Q: The target is a DNA-binding helix-turn-helix protein from Bacillota: MPLENIQTIFDNKLKDPQYKESYLKEKAMLASAVAITKAREAAGLTQRELAERSGVPQSTIARIERGYNTSIDTLSKIAFALNKRVKISFI

The starting nanobody is: QLQLVETGGGLVKPGGSLRLSCVVSGFSIPDEGFAWVRQAPGKELEWVSSILGSSGQTYYEDSVKGRFTISTDNAKNTLYLQMSSLKPEDTAVYYCARALRPIGTDFADHWGQGTQVTVSS

In silico complex, binder last:
């Protein structure tokens, strides 16, 4: 059983530009999910309470916190409800 | 640098229990998603369970629901898989991985070395 076969398979997939693009999208969506969950919990809010304050449906908040895609508009509503602002940088 | 190290595998009889551990270095568990993935001899990788470290939300493949429990200990930066009611078909090498999606094996970008679990009479 080669211990490094799985890691090598992933590393080779990153050489494909389409796969790399999808990988970076997933990484960004997880980062967004983590940031939102932490900010909501730091504010002491349930997902339902954040939905009420932001005007974003609870189901949308739940999907975002699971790492699904969202819009800048939706992120901005959530950030405002949490007394935060969205910062965007390209690296 | 990121490292994931699995321990706790072994030989167990059907119906038995094991707890797998995965010590994580280079990440803080609350900032990341993690998965347990297994590979039986001659088979493809099969996703088993995931946890989002930020929320503690857990996910399970249908065949392990009710038998396996994923958890974390943030103070020890350690991920666990408690396996009970083990069956011969659970025999596999079990890997922990940093996962960007809560379900599936795609976009798991860092992997441990694996620990062997053998369920046999």
């Amino acid at each position: 059983m080669p211990l490094e076969n799985i890691q090598t398979i992933f590393d080779n997939k990153l050489k494909d530009p389409q796969y790399k693009e999808s990988y970076l999208k997933e990484k960004a969506m997880l980062a967004s999910a983590v940031a939102i969950t932490k900010a909501r919990e730091a504010a002491g809010l349930t997902q339902r309470e954040l939905a009420e304050r932001s005007g974003v449906p609870q189901s949308t908040i739940a999907r975002i916190e699971r790492g699904y895609n969202t819009s800048i508009d939706t992120l901005s509503k959530i950030a405002f409800a949490l007394n935060k602002r969205v910062k965007i940088s390209f690296i | 640098q990121l490292q994931l190290v699995e321990t706790g595998g072994g030989l167990v009889k059907p119906g038995g229990s094991l707890r797998l551990s995965c010590v994580v270095s280079g990440f803080s568990i609350p900032d990341e998603g993690f998965a347990w993935v297994r590979q039986a001899p001659g088979k493809e990788l099969e996703w088993v369970s995931s946890i989002l470290g930020s929320s503690g939300q857990t996910y399970y493949e249908d065949s392990v629901k009710g038998r396996f429990t994923i958890s974390t200990d943030n103070a020890k930066n350690t991920l666990y898989l408690q396996m009970s009611s083990l069956k011969p078909e659970d025999t596999a090498v079990y890997y922990c991985a940093r996962a960007l999606r809560p379900i599936g094996t795609d976009f798991a970008d860092h992997w441990g070395q694996g620990t062997q679990v053998t369920v046999s009479s």

A: Every structure and binding outcome here is a computational prediction, not a measurement.

Q: With each chain numbered sequentially, the first nanobody mutation is H110L. What does it do?

A: His110, in CDR3, only grazes the target's Gln7. With leucine the modelled interaction gets stronger, and this mutant becomes the incumbent, the design that further mutations build on. Leu110 also just brushes Gln7, but the binder's Arg98 no longer sits close to the target's Lys27. The benefit may be indirect, through less repulsion between those positive charges.

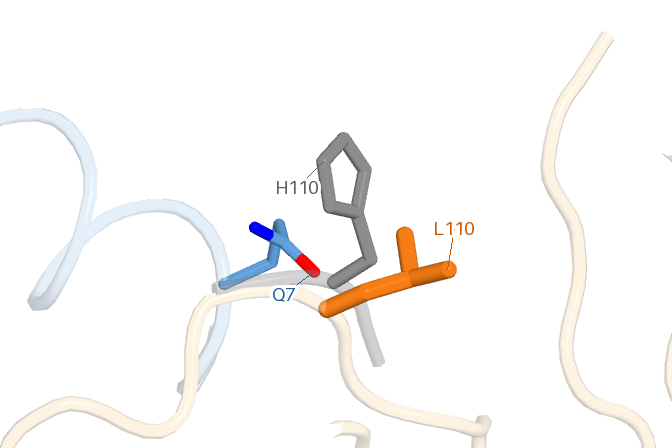
H110L beside the target's Gln7, with the old side chain gray, the new one orange and target residues blue. The close-ups each come from a single predicted structure, whose polar contacts are dashed; only those that persist from model to model count as bonds in the text.

Q: What about F107Y?

A: Phe107, in CDR3, rests against Tyr19, Ser22, Tyr23 and Glu26 on a helical stretch of the target. Predicted affinity is about the same, so the incumbent stays. Tyrosine meets the same residues, which suggests that the ring does the work and the hydroxyl adds little.

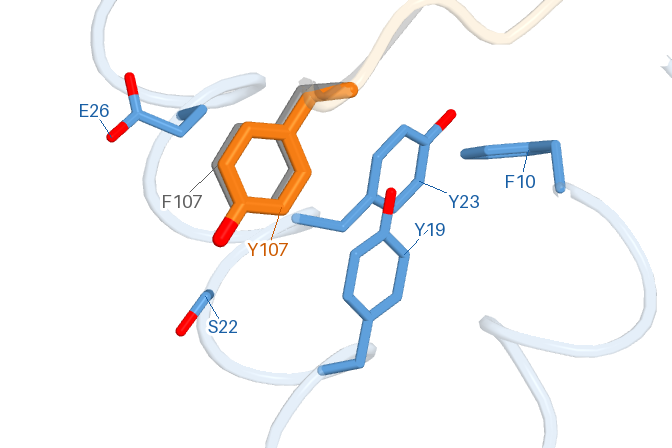
F107Y with the target's Phe10, Tyr19, Ser22, Tyr23 and Glu26.

Q: How does S55T fare?

A: Ser55, in CDR2, lightly touches the target's Thr37 and Glu41. The mutant is roughly level with the incumbent in silico and is not kept. Threonine, with its extra methyl group, settles against Thr37, apparently too small a gain to matter.

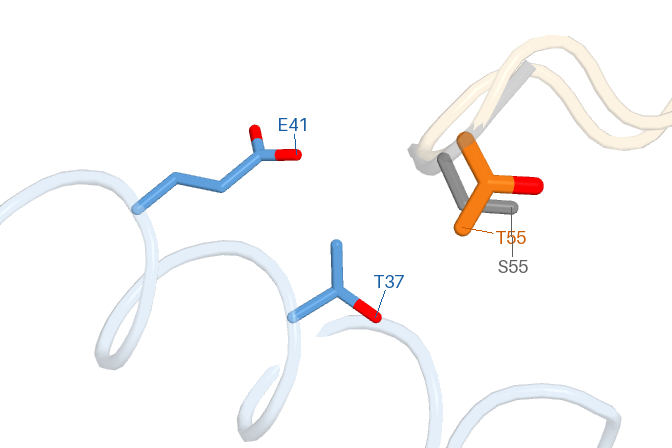
S55T near the target's Thr37 and Glu41.

Q: What happens with D31E+L52Q?

A: Asp31, in CDR1, forms a salt bridge with the target's Lys38, and Leu52, in CDR2, lies against the target's Arg66. Predicted affinity decreases, and the pair is dropped. Glu31 keeps the salt bridge, whereas Gln52 leaves Arg66 and only skims the target's Leu30. Lost packing at 52 is a plausible cause, though neither mutation is tested alone.

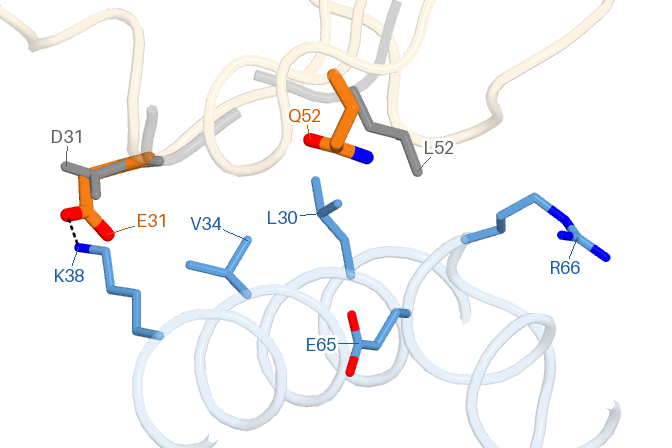
D31E+L52Q with the target's Leu30, Val34, Lys38, Glu65 and Arg66.

Q: And A108L?

A: Ala108, in CDR3, makes glancing contact with the target's Phe10. The mutation is predicted to stabilize the complex, and it joins H110L in the incumbent. Leucine is larger and more hydrophobic, yet its contact with Phe10 remains marginal, so the contacts do not explain the gain.

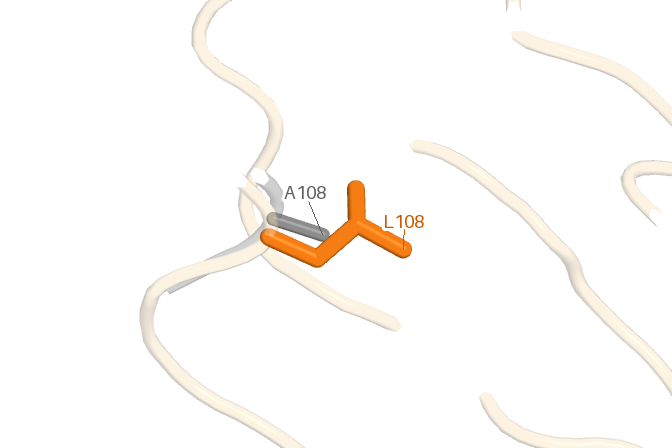
A108L, with no target residue near enough to be drawn.

Q: What does R101T+F107D do?

A: In CDR3, Arg101 leans on the target's Glu26 and forms a salt bridge with it. The binder's Phe107 covers its patch from Tyr19 to Glu26 and, in this incumbent, makes a backbone hydrogen bond to the target's Tyr19. The pair is expected to hurt badly and is discarded. The nanobody can no longer be placed with confidence. Removing a positive charge and swapping a ring for a negative charge near Glu26 could both contribute.

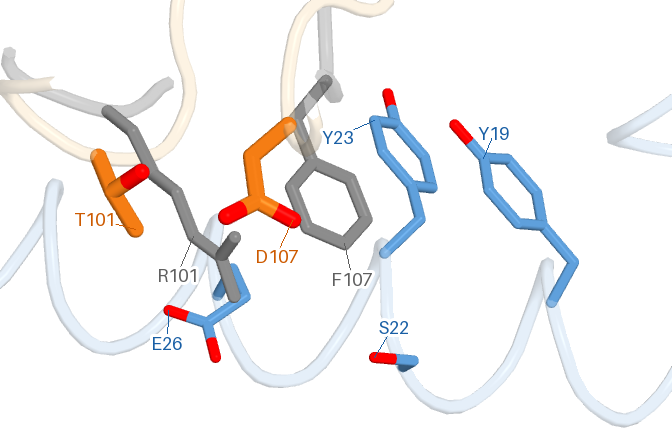
R101T+F107D with the target's Tyr19, Ser22, Tyr23 and Glu26.

Q: How about S55T+L100F?

A: The binder's Ser55 grazes the target's Thr37 and Glu41, while Leu100, in CDR3, sits against the target's Tyr23, Glu26 and Lys27. This mutant outperforms the incumbent in silico and replaces it.

Phe100 keeps leucine's partners and also reaches the target's Leu30, and Thr55 now meets the target's Glu65. Elsewhere, the binder's Gln57 gains packing against the target's Arg66, and the binder's Asp106 loses a hydrogen bond to the target's Tyr19. The larger ring may cover the helix better, but this mutant alone cannot assign the credit.

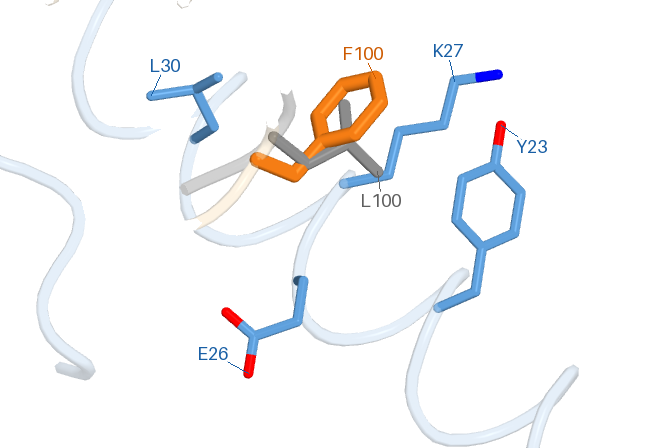
L100F with the target's Tyr23, Glu26, Lys27 and Leu30.

Q: What does F100L show, with Thr55 left in place?

A: The binder's Phe100 spans the target's Tyr23, Glu26, Lys27 and Leu30. With leucine back, the modelled interaction gets weaker, so phenylalanine stays. The Leu30 contact disappears, as does the packing of the binder's Gln57, while its Asp106 regains the hydrogen bond. This isolates a benefit from Phe100, probably owing to its longer reach across the helix.

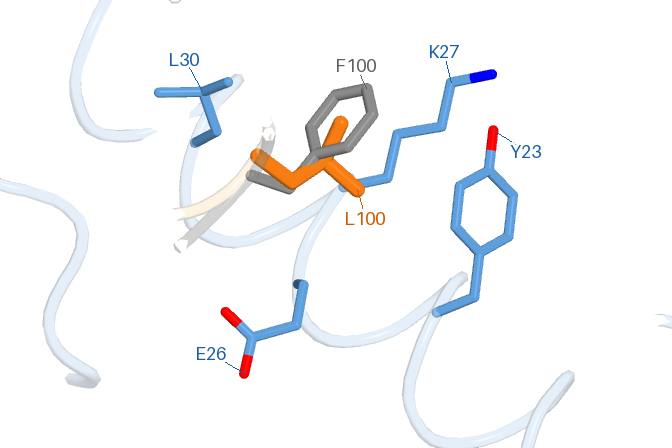
F100L with the target's Tyr23, Glu26, Lys27 and Leu30.

Q: What is the effect of D109S?

A: Asp109, in CDR3, nestles against the target's Phe10 and Tyr23, hydrogen-bonds to Tyr23, and makes a backbone hydrogen bond to the target's Gln7. Predicted affinity decreases sharply, and the incumbent stands. No reliable binding arrangement emerges. Serine can form hydrogen bonds, but it may lack the reach or charge to replace the carboxylate.

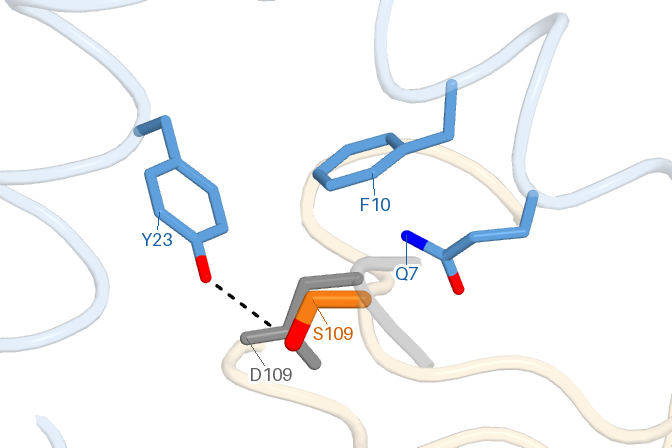
D109S with the target's Gln7, Phe10 and Tyr23.

Q: And D109Y, at the same position?

A: This puts a large aromatic side chain where aspartate meets the target's Gln7, Phe10 and Tyr23. It is predicted to destabilize the complex severely and is not kept. The placement is too uncertain to read contacts from. Aromatic neighbours might seem to invite another ring, but the site may have room only for a compact hydrogen-bond acceptor.

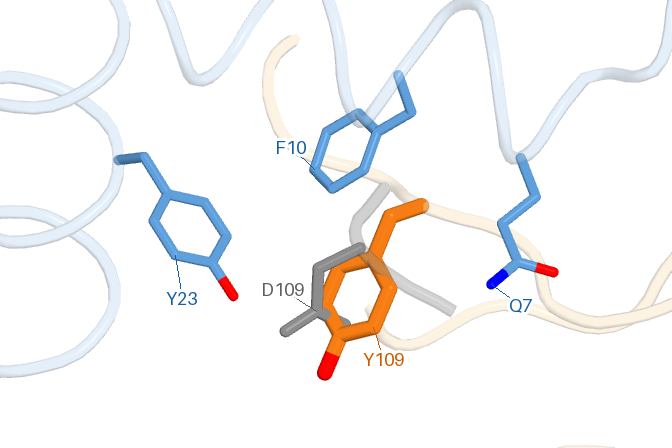
D109Y with the target's Gln7, Phe10 and Tyr23.

Q: How does L110N compare?

A: The binder's Leu110 has only a light touch on the target's Gln7. The modelled interaction gets much weaker, so leucine remains. Asn110 holds no consistent target contact, and its neighbour Asp109 loses both the backbone hydrogen bond to Gln7 and its packing against the target's Tyr23. The binder's Arg98 is again near the target's Lys27, as it is with His110. A hydrophobic residue here may hold CDR3 in shape better than either polar one.

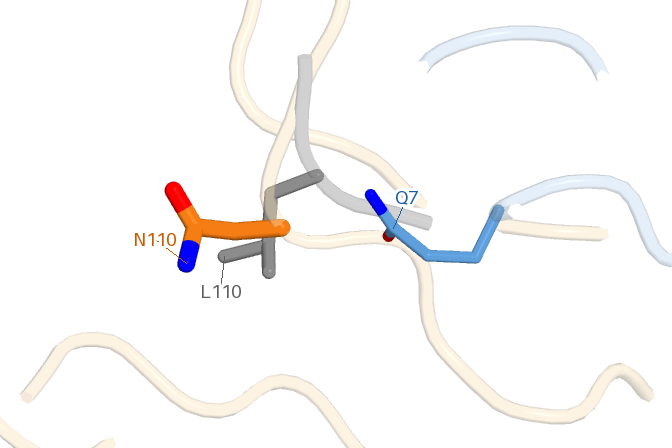
L110N beside the target's Gln7.

Q: What comes of D31V+F100Y?

A: The binder's Asp31 pairs with the target's Lys38, and its Phe100 lies across the target's Tyr23, Glu26, Lys27 and Leu30. The mutant underperforms by a wide margin in silico and is set aside. Tyr100 keeps the ring's contacts, but Val31 loses the salt bridge and merely brushes the target's Val34. The binder's Ser54 also comes away from the target's Thr37. The missing charge pair is a likely contributor, although a cost from the new hydroxyl cannot be excluded.

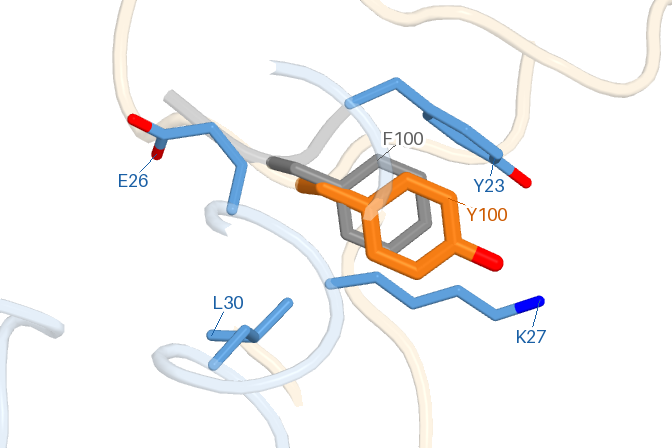
F100Y with the target's Tyr23, Glu26, Lys27 and Leu30.

Q: What about F100L+F107S?

A: Between them, these binder rings cover the target's helical face from Tyr19 to Leu30, both touching Tyr23 and Glu26. Predicted affinity decreases steeply, and neither mutation is carried forward. There is no dependable model of the bound state. Lost aromatic packing is the probable reason, but the pair does not reveal each mutation's share.

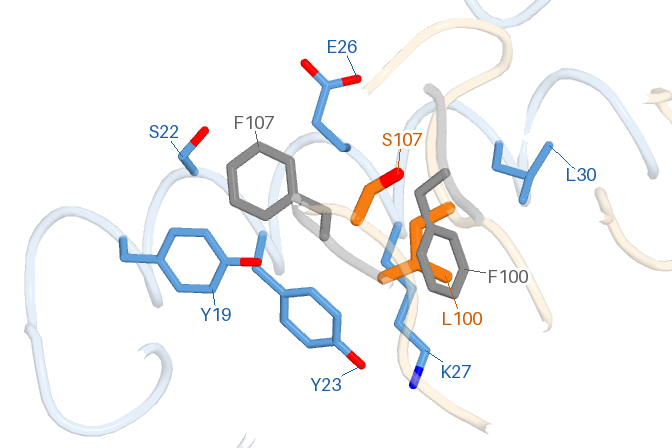
F100L+F107S with the target's Tyr19, Ser22, Tyr23, Glu26, Lys27 and Leu30.

Q: And F107S by itself?

A: The binder's Phe107 contacts the target's Tyr19, Ser22, Tyr23 and Glu26, with a backbone hydrogen bond to Tyr19. Serine alone is expected to hurt greatly, so the incumbent is unchanged. Ser107 finds no lasting contact, and the binder's Phe100 slips off the target's Leu30.

The binder's Asp106 gains a backbone hydrogen bond to Tyr19, and its Asp109 a salt bridge with the target's Lys27, while its Arg98 moves near that same lysine. The new polar contacts apparently cannot replace a ring, which fits tyrosine being tolerated at 107.

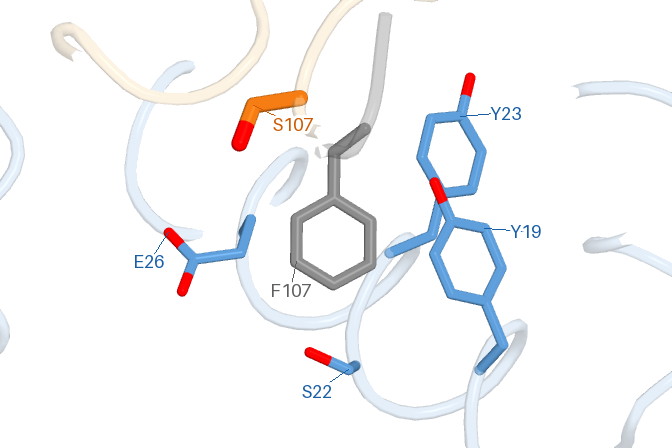
F107S with the target's Tyr19, Ser22, Tyr23 and Glu26.

Q: How does G33E turn out?

A: Gly33, in CDR1, is just within reach of the target's Leu30. Glutamate is predicted to destabilize the complex strongly and is rejected. With no trustworthy placement of the nanobody, the reason is an inference: a long, charged side chain may crowd a tight space beside a hydrophobic surface, or disturb a backbone shape that glycine allows.

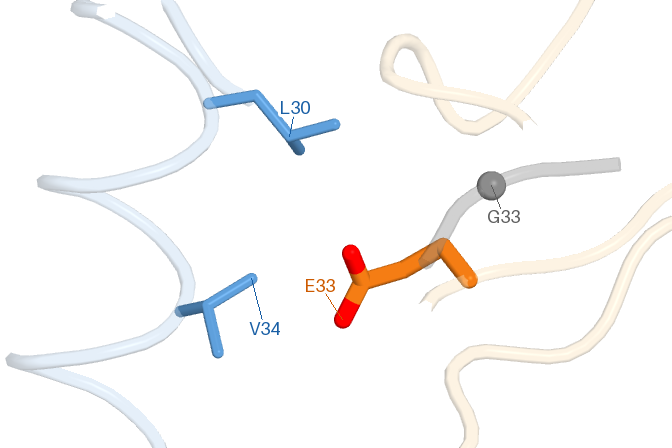
G33E near the target's Leu30 and Val34.

Q: What happens with F100D+D106Q?

A: The binder's Phe100 rests on the target's Tyr23, Glu26, Lys27 and Leu30, and Asp106, also in CDR3, forms a salt bridge with the target's Lys13. The modelled interaction gets far weaker, and the incumbent holds. No convincing complex is predicted. Aspartate at 100 would remove the ring and put negative charge near Glu26, while glutamine at 106 would give up the salt bridge. Either or both could be responsible.

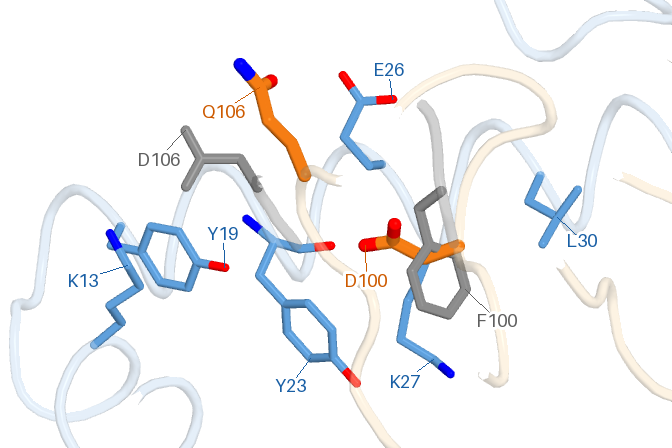
F100D+D106Q with the target's Lys13, Tyr19, Tyr23, Glu26, Lys27 and Leu30.

Q: What does D109V do?

A: The binder's Asp109 lies against the target's Phe10 and Tyr23, with hydrogen bonds to Tyr23 and, through the backbone, Gln7. The valine mutant underperforms drastically in silico and is not kept. Its position on the target is unresolved. Valine is compact, but its side chain cannot hydrogen-bond. Together with serine and tyrosine, it suggests that this site needs both the size and the carboxylate of aspartate.

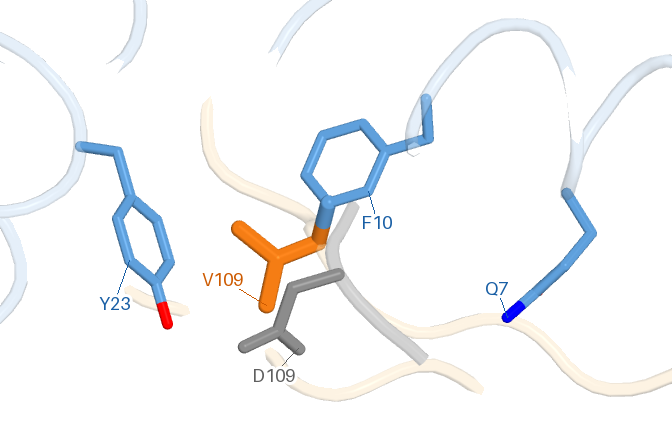
D109V with the target's Gln7, Phe10 and Tyr23.

Q: Which design ranks highest overall?

A: The incumbent carrying S55T+L100F+A108L+H110L does. Its predicted affinity is far above that of the start, and its interface is modelled with confidence. Its sequence is: QLQLVETGGGLVKPGGSLRLSCVVSGFSIPDEGFAWVRQAPGKELEWVSSILGSTGQTYYEDSVKGRFTISTDNAKNTLYLQMSSLKPEDTAVYYCARAFRPIGTDFLDLWGQGTQVTVSS

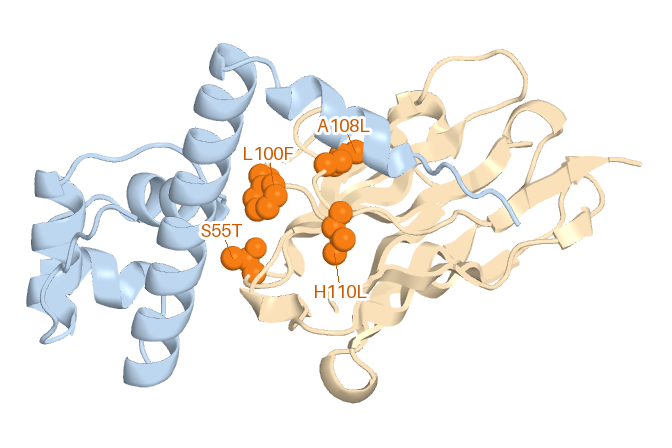
The whole final complex, with the target pale blue, the binder pale orange and the side chains that differ from the start as orange spheres.

Q: So what does this target want from a binder?

A: The predictions favor a CDR3 that lays aromatic rings along the target's helical face from Tyr19 to Leu30. At binder position 100, phenylalanine is preferred to leucine, and at 107 either phenylalanine or tyrosine serves. Position 109 calls for aspartate, hydrogen-bonded to the target's Tyr23. Leucine is favored at 108 and 110 despite little direct contact, while serine and threonine look about equal at 55.

Around that core, the best model has salt bridges from the binder's Asp31, Arg101 and Asp106 to the target's Lys38, Glu26 and Lys13, respectively. The binder's Leu52 lies against the target's Leu30 and Arg66. These seem worth keeping, though each is mutated only in a pair. Framework residues Leu45, Tyr95 and Trp111 gather on the target's Ile6 and are untested.

The predictions argue against small polar or acidic replacements for the rings, against serine, valine or tyrosine at 109, against asparagine at 110, and against glutamate in place of the binder's Gly33.